Fitting a nanobody to a helical face of PhoP

A protein surface that mixes hydrophobic side chains with charged ones poses a double problem: a binder has to cover the oily parts without leaving a charge cut off from both water and a partner. The largely helical site considered here, on the transcriptional regulatory protein PhoP from Microcella alkaliphila, is such a surface. All structures and binding changes described were computed, not measured in a laboratory.

Target sequence: MREGFDSAATITMSAVEPPTPVRLDLSRHAVVRGHTVIPLSVREVEALALLAAEPGRVVRRSELTTAIWGDDPPSGARALDMVIRRIREKLGPGGDAIRSVRGAGFVLVSHPSLEVTARPA

Starting nanobody: QVQLQESGGGLVQAGGSLRLSCAASGSIGEIHLATWYRQAPGKQREWVATMSRYGAKLYASSVEGRFTLSRDNAKNTVYLQMNSLKPEDTAVYYCNLFLGGAFYWGQGTQVTVSS

The predicted pose of the binder on its target:
């Protein structure tokens, strides 16, 4: 007497779908992951538009803060760091594409977890 | 309903200047971002310059020092002053505005720089 277990043991082995890159879609004001759409705030759109304009170009902290708040940012430099943190959280693994450059600002670099479609069609 | 009108393109000799205009009509909001892109025949569209509502200005390295953004808020118009033009600046230039929570595009204006 013997039983084969032809169980649904495949449940845990269900093919782990390769991570789909998170798509930054500024035209839709959103981060898109598969079928999920995560909206961006106006300030997040403004920051990302500057960072994505020329990937690899360091955007200075003053350029970002002036763009978003002019000469009067709330809470000074902390306000920008909070915007960047929220963007990174929305990008998930793709958030690593936004690099801090100490003493200078931020840069958007190529990253396997991030696809950028912010450019016009 | 927002509409964009680009103007100011044309034919100019190398070393010359042009001023592009991008006027928004029908808008009910402030321009938060104004961006110029350009596309040469057979090439991908490339970023040229961006200006925020507070006057922060960023330029592509290929145009920095030669191109200057400005705006006239009363006319809801953004300008791109292009000096010291080179044949490689030849392209269709597109204005892109972020206002009222959405992005809007112009139809493009041709700039041709002859040697």
């Amino acid at each position: 007497m013997r039983e084969g277990f032809d169980s649904a043991a495949t449940i845990t082995m269900s093919a782990v779908e390769p991570p789909t890159p998170v798509r930054l879609d500024l035209s839709r004001h959103a981060v898109v992951r598969g079928h999920t759409v995560i909206p961006l705030s106006v300030r997040e759109v403004e920051a990302l538009a500057l960072l994505a304009a020329e990937p690899g170009r360091v955007v200075r902290r003053s350029e970002l803060t002036t763009a978003i708040w002019g000469d009067d940012p709330p809470s000074g430099a902390r306000a920008l760091d909070m915007v960047i943190r929220r963007i990174r959280e929305k990008l998930g693994p793709g958030g690593d594409a936004i690099r801090s450059v100490r003493g200078a600002g931020f840069v958007l670099v190529s990253h396997p977890s991030l696809e950028v479609t912010a450019r016009p069609a | 309903q927002v509409q964009l009108q680009e103007s100011g393109g044309g034919l100019v000799q190398a070393g010359g200047s042009l001023r592009l205009s991008c006027a928004a009509s029908g808008s009910i909001g402030e321009i938060h971002l104004a961006t110029w892109y350009r596309q040469a025949p057979g090439k991908q569209r490339e970023w040229v310059a961006t200006m925020s509502r507070y006057g922060a200005k960023l330029y592509a390295s290929s145009v920095e020092g030669r191109f200057t953004l400005s705006r006239d808020n009363a006319k809801n118009t953004v300008y791109l002053q292009m000096n010291s033009l080179k044949p490689e600046d030849t392209a269709v230039y597109y204005c892109n505005l972020f206002l009222g929570g959405a992005f809007y595009w112009g139809q493009g204006t041709q700039v041709t720089v002859s040697s």

Residues are numbered sequentially along each chain, not by an antibody scheme. At the outset, the nanobody's first binding loop, CDR1, met target Glu46. CDR2 lay along target Thr66 to Gly70 and reached Leu50, while CDR3 covered target Leu26, Ser27, His29 and Val45. Binder framework residues Arg45, Trp47 and Trp105 also made contact. Each step mutated the current lead, meaning the best design so far.

The first step combined Leu33Phe and Ser52Asp. Binder Leu33 had rested against target Glu46, and Ser52 had hydrogen-bonded to the backbone of target Ala67. The variant ranked far lower and could not be placed confidently on the target. Either the added bulk or the new charge may have been responsible.

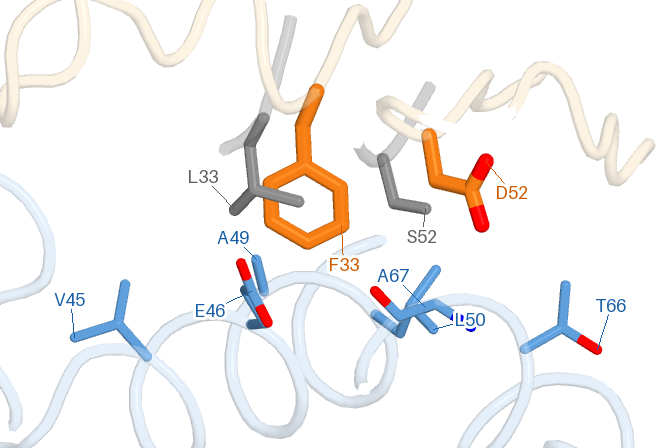
Leu33Phe and Ser52Asp near target Glu46, Leu50 and Ala67, with old side chains gray, new ones orange and target residues blue. These views use one predicted model apiece and draw its polar contacts as dashes; the text follows the consensus of the predictions, so the two can differ.

Next came Ala102Ser, at a CDR3 residue that only grazed target His29. Predicted affinity was essentially unchanged, and the mutation was not kept. Serine made the same marginal contact, so its hydroxyl probably found nothing useful to do.

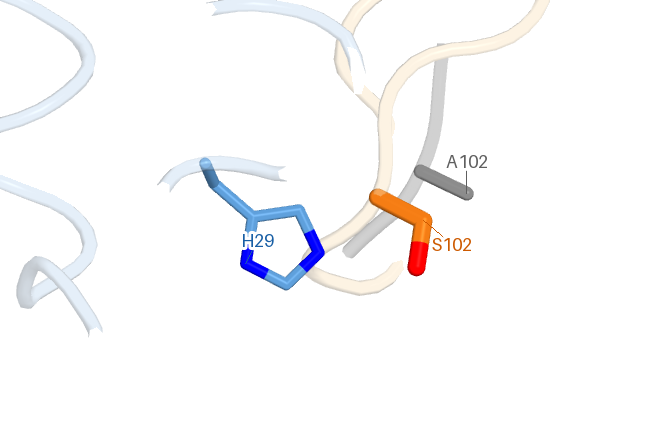
Ala102Ser beside target His29.

Ser52Arg and Tyr59Phe altered two CDR2 residues, the serine bonded to target Ala67 and a tyrosine that brushed target Arg57. The result was a much poorer predicted binder with no reliable pose. Arginine may have been too large for the serine's place, although the two mutations were not separated.

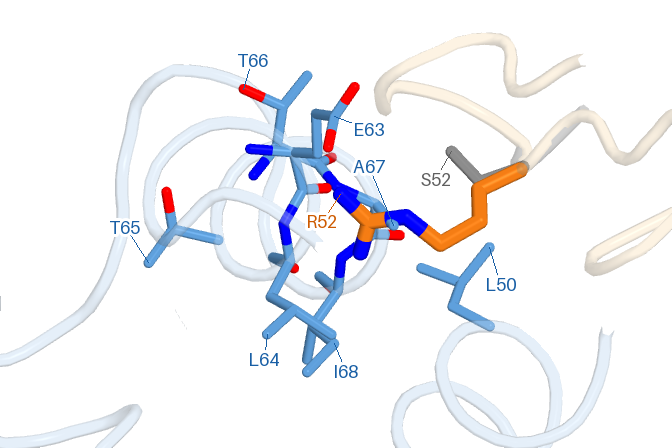
Ser52Arg laid onto the earlier design's pose, near target Leu50 and Glu63 to Ile68.

Tyr54Val and Phe103Pro replaced two aromatic residues. Binder Tyr54 had lain against target Ile68, Trp69 and Gly70, and Phe103 against target Leu26, Ser27, His29 and Val45. Predicted affinity decreased. Valine touched target Ala67 and Gly70, proline touched target Arg28 and His29, and binder His32 lost its hydrogen bond to target Glu46. The smaller side chains probably covered their patches less well.

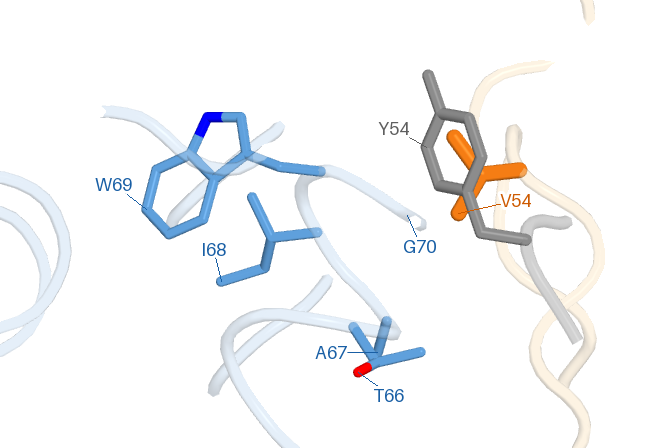
Tyr54Val beside target Thr66 to Gly70.

His32Arg changed the CDR1 residue that hydrogen-bonded to target Glu46. This variant ranked higher and became the current lead. Arginine formed a salt bridge with that glutamate and lay against target Val42. The charge pairing and added packing apparently outweighed any repulsion from nearby target Arg43.

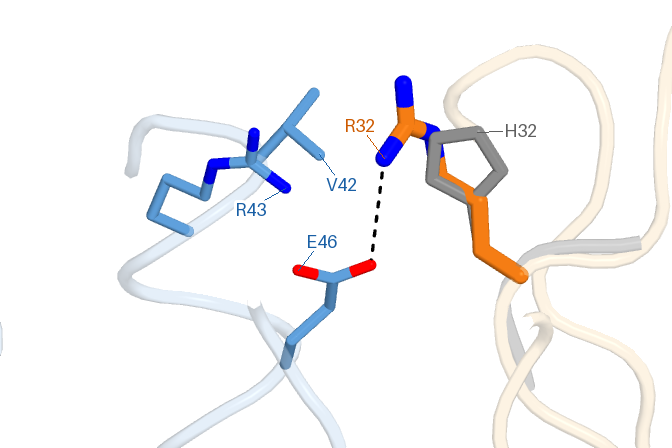
His32Arg with target Val42, Arg43 and Glu46.

Gly101Lys and Phe103Met followed in CDR3. The glycine backbone had hydrogen-bonded to target His29, while the phenylalanine had covered the patch around target Leu26. Predicted affinity increased, and both mutations joined Arg32 in the current lead. Lysine only skimmed target His29, methionine retained target Leu26 and Ser27, and binder Phe98 gained contact with target Val42. The loop may have settled more favorably, but these contacts do not clearly explain the gain.

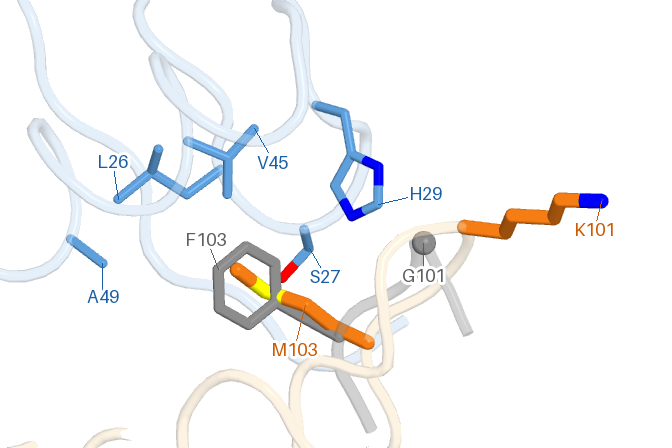
Gly101Lys and Phe103Met near target Leu26, Ser27, His29 and Val45.

The next step paired Arg32Tyr with Phe98Trp. The arginine had bridged to target Glu46, and the phenylalanine had sat among target His29, Val42, Val45 and Glu46. The pair ranked far below the current lead. Tryptophan preserved those contacts and added a hydrogen bond to target His29, but tyrosine kept only target Val42. Losing the salt bridge from position 32 was a plausible cause, even though binder Arg53 now paired with the glutamate.

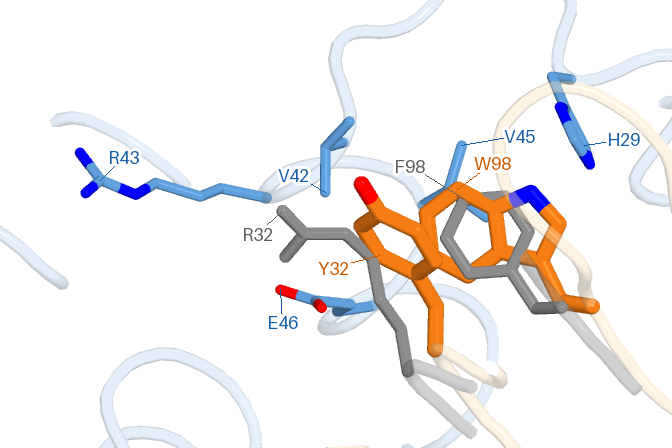
Arg32Tyr and Phe98Trp with target His29, Val42, Val45 and Glu46.

Arg32Lys exchanged the same partner of target Glu46 for another positive residue. Predicted affinity decreased sharply. Lysine still touched target Val42 but made no salt bridge. Charge alone thus seemed insufficient: arginine's longer reach and flat guanidinium group, which can donate several hydrogen bonds, probably suited the carboxylate better.

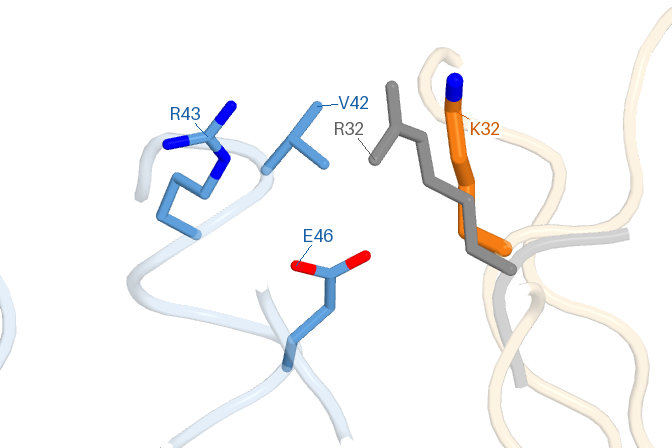
Arg32Lys with target Val42, Arg43 and Glu46.

Ser52Asn and Phe98Ile changed the serine at target Ala67 and the ring beside target Val42 and Val45. They gave a far poorer predicted binder, for which no dependable pose emerged. Asparagine might have crowded its site, or isoleucine might have failed to replace the ring's broad surface.

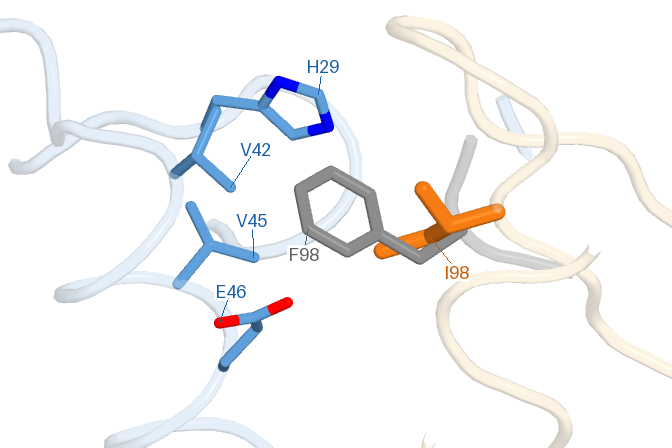
Phe98Ile laid onto the earlier design's pose, near target His29, Val42, Val45 and Glu46.

Leu33Tyr and Tyr59Arg replaced the leucine against target Glu46 and the tyrosine at the edge of target Arg57. This design ranked much lower, and its placement was uncertain. Both aromatic replacements of binder Leu33 had now fared badly, suggesting limited room, though each came with a second mutation.

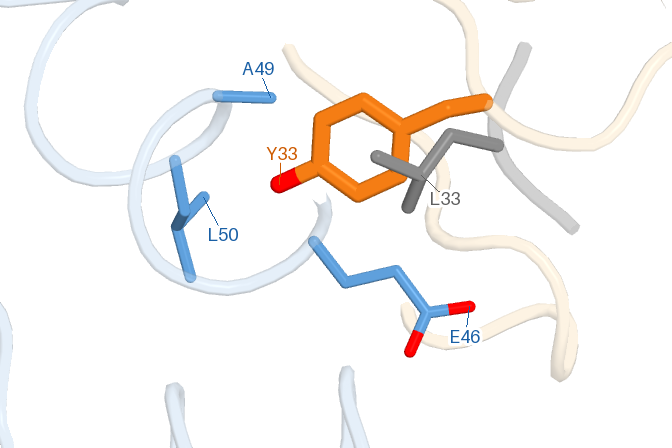
Leu33Tyr near target Glu46, Ala49 and Leu50.

Ser52Asp was then paired with Arg53Lys. The serine had bonded to target Ala67, and the arginine had sat near the like charge of target Arg43. Predicted affinity decreased greatly, with no trustworthy pose. Every larger replacement of binder Ser52 had accompanied such a result, hinting at a tight space, although none was tested alone.

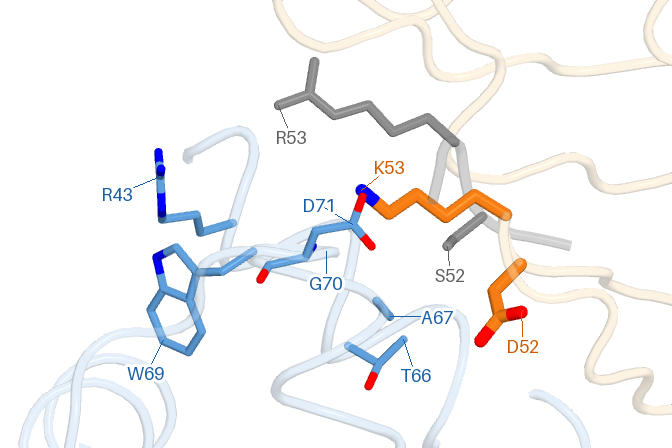
Ser52Asp and Arg53Lys near target Arg43, Ala67, Trp69 and Asp71.

Arg53Asp, on its own, reversed the binder's charge next to target Arg43. The variant was a much poorer predicted binder, and no convincing pose was available to explain why. One possibility is that acidic neighbors such as target Glu46 repelled the aspartate more than the target arginine attracted it.

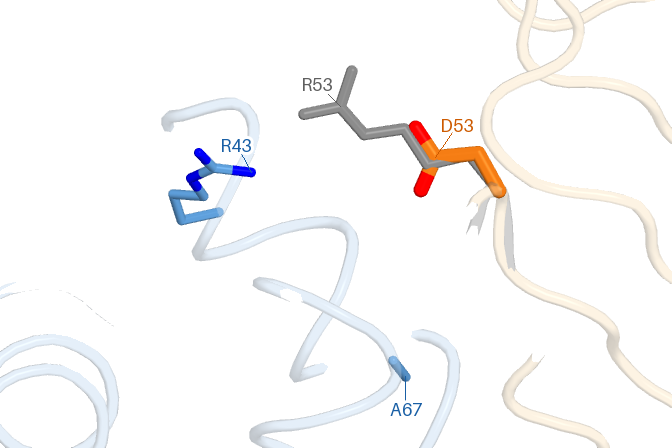
Arg53Asp laid onto the earlier design's pose, with target Arg43 and Ala67.

Leu58His changed a CDR2 residue nestled against target Leu50 and Glu63. It ranked far lower. Histidine kept both contacts and even hydrogen-bonded to the glutamate, but binder Thr50 parted from target Leu50, and target Ala67 lost its bond to binder Ser52 and its contact with binder Ala56. Accommodating the polar ring apparently disturbed the surrounding fit.

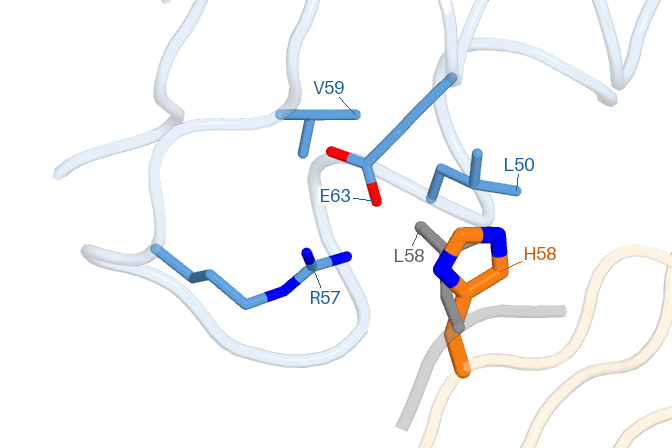
Leu58His among target Leu50, Arg57, Val59 and Glu63.

Leu58Glu and Tyr59Leu altered that same leucine and its neighbor, which lightly touched target Arg57. Predicted affinity decreased steeply. The nanobody shifted: its new glutamate left target Leu50, formed a salt bridge with target Arg60 and hydrogen-bonded to target Ser62, while the backbone of binder Leu59 also bonded to that arginine. Binder Arg32, Leu33 and Trp47 lost packing partners, which the new contacts seemingly could not make up for.

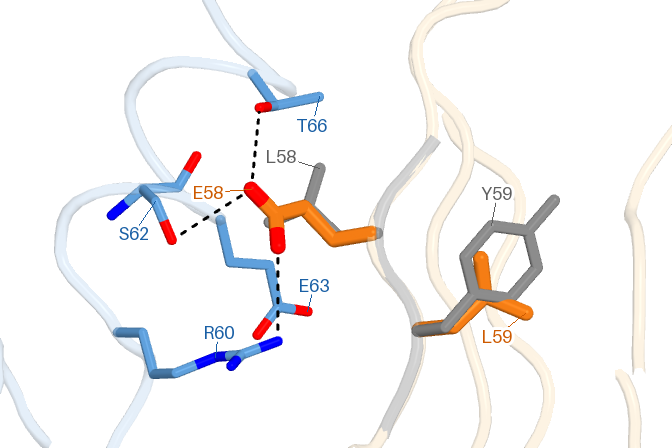
Leu58Glu and Tyr59Leu near target Arg60, Ser62, Glu63 and Thr66, with the old binder laid onto the new pose.

Tyr54Ile replaced the ring lying along target Ile68, Trp69 and Gly70. The design ranked far beneath the current lead. Isoleucine held only the latter two, although binder Lys101 gained a backbone hydrogen bond to target His29. As with valine earlier, a branched aliphatic side chain may have matched this surface less well than a flat ring.

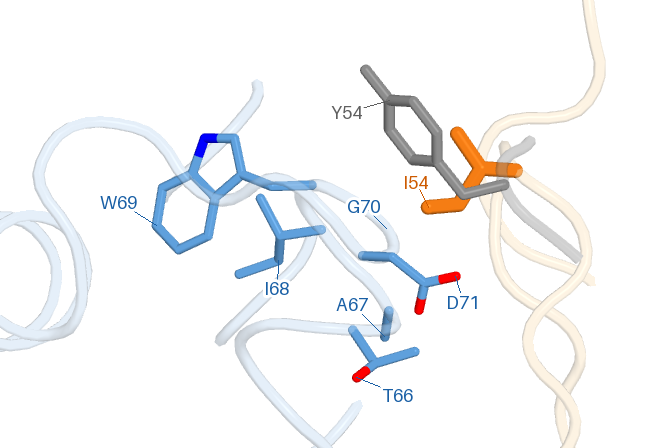
Tyr54Ile beside target Thr66 to Asp71.

Leu58Val shortened the side chain that met target Leu50 and Glu63. This made a far poorer predicted binder. Valine scarcely reached target Arg57 and Glu63 and no longer touched Leu50, suggesting that the position needed leucine's length as well as its hydrophobicity.

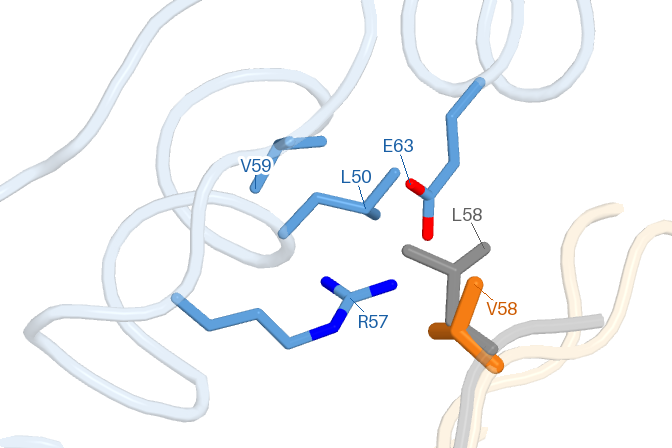
Leu58Val among target Leu50, Arg57, Val59 and Glu63.

Tyr54His and Ala56Leu changed the ring along target Ile68 to Gly70 and an alanine against target Thr66 and Ala67. Predicted affinity increased, and both were kept. Histidine met target Thr66, Trp69 and Gly70, leucine spanned target Glu63 and Ala67, and binder Leu33 replaced Thr50 against target Leu50. Binder Ser52 lost its hydrogen bond, so neither that bond nor the contact with target Ile68 appeared essential. Retaining a flat ring while adding nonpolar surface may have helped, but neither mutation can be credited alone.

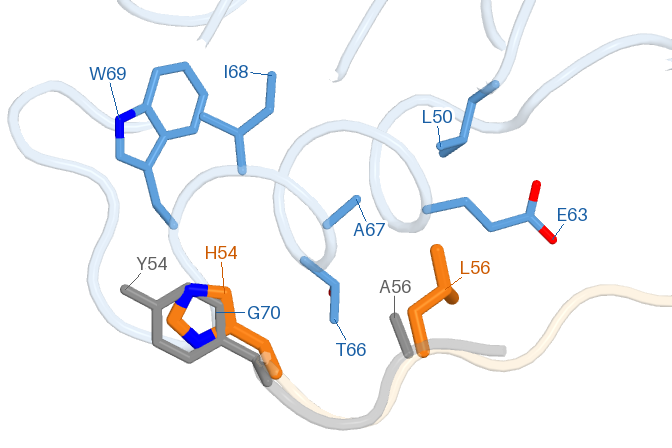
Tyr54His and Ala56Leu near target Glu63, Thr66, Ala67, Trp69 and Gly70.

That design was the best overall, carrying His32Arg, Tyr54His, Ala56Leu, Gly101Lys and Phe103Met. It ranked far higher than the starting nanobody, and its interface was predicted with confidence.

Final nanobody: QVQLQESGGGLVQAGGSLRLSCAASGSIGEIRLATWYRQAPGKQREWVATMSRHGLKLYASSVEGRFTLSRDNAKNTVYLQMNSLKPEDTAVYYCNLFLGKAMYWGQGTQVTVSS

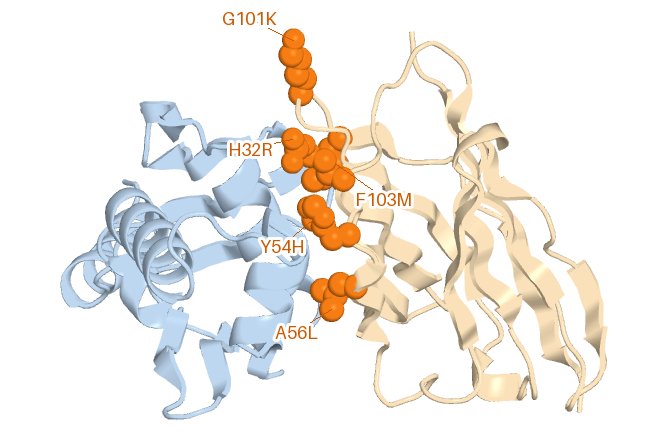
The final complex, with the target pale blue, the binder pale orange and side chains that differ from the start as orange spheres.

For this target, the predictions favored arginine at binder position 32 to pair with target Glu46, leucine at 58 to reach target Leu50, and a flat ring at 54 against target Trp69 and Gly70. On the weaker evidence of paired mutations, they also favored a small serine at binder position 52, leucines at 33 and 56, phenylalanine at 98 over target Val42 and Val45, and methionine at 103 alongside lysine at 101. The binder's framework tryptophans, never varied, completed the interface, Trp47 at target Ala53, Glu54 and Arg57, and Trp105 at target Ser27, Arg119 and Pro120.

In the binder, the predictions disfavored lysine at 32, aspartate at 53, branched aliphatic residues at 54, shorter or polar residues at 58 and, less certainly, extra bulk at 33 or 52. They favored preserving close packing around a well-placed salt bridge over trading that fit for additional polar bonds.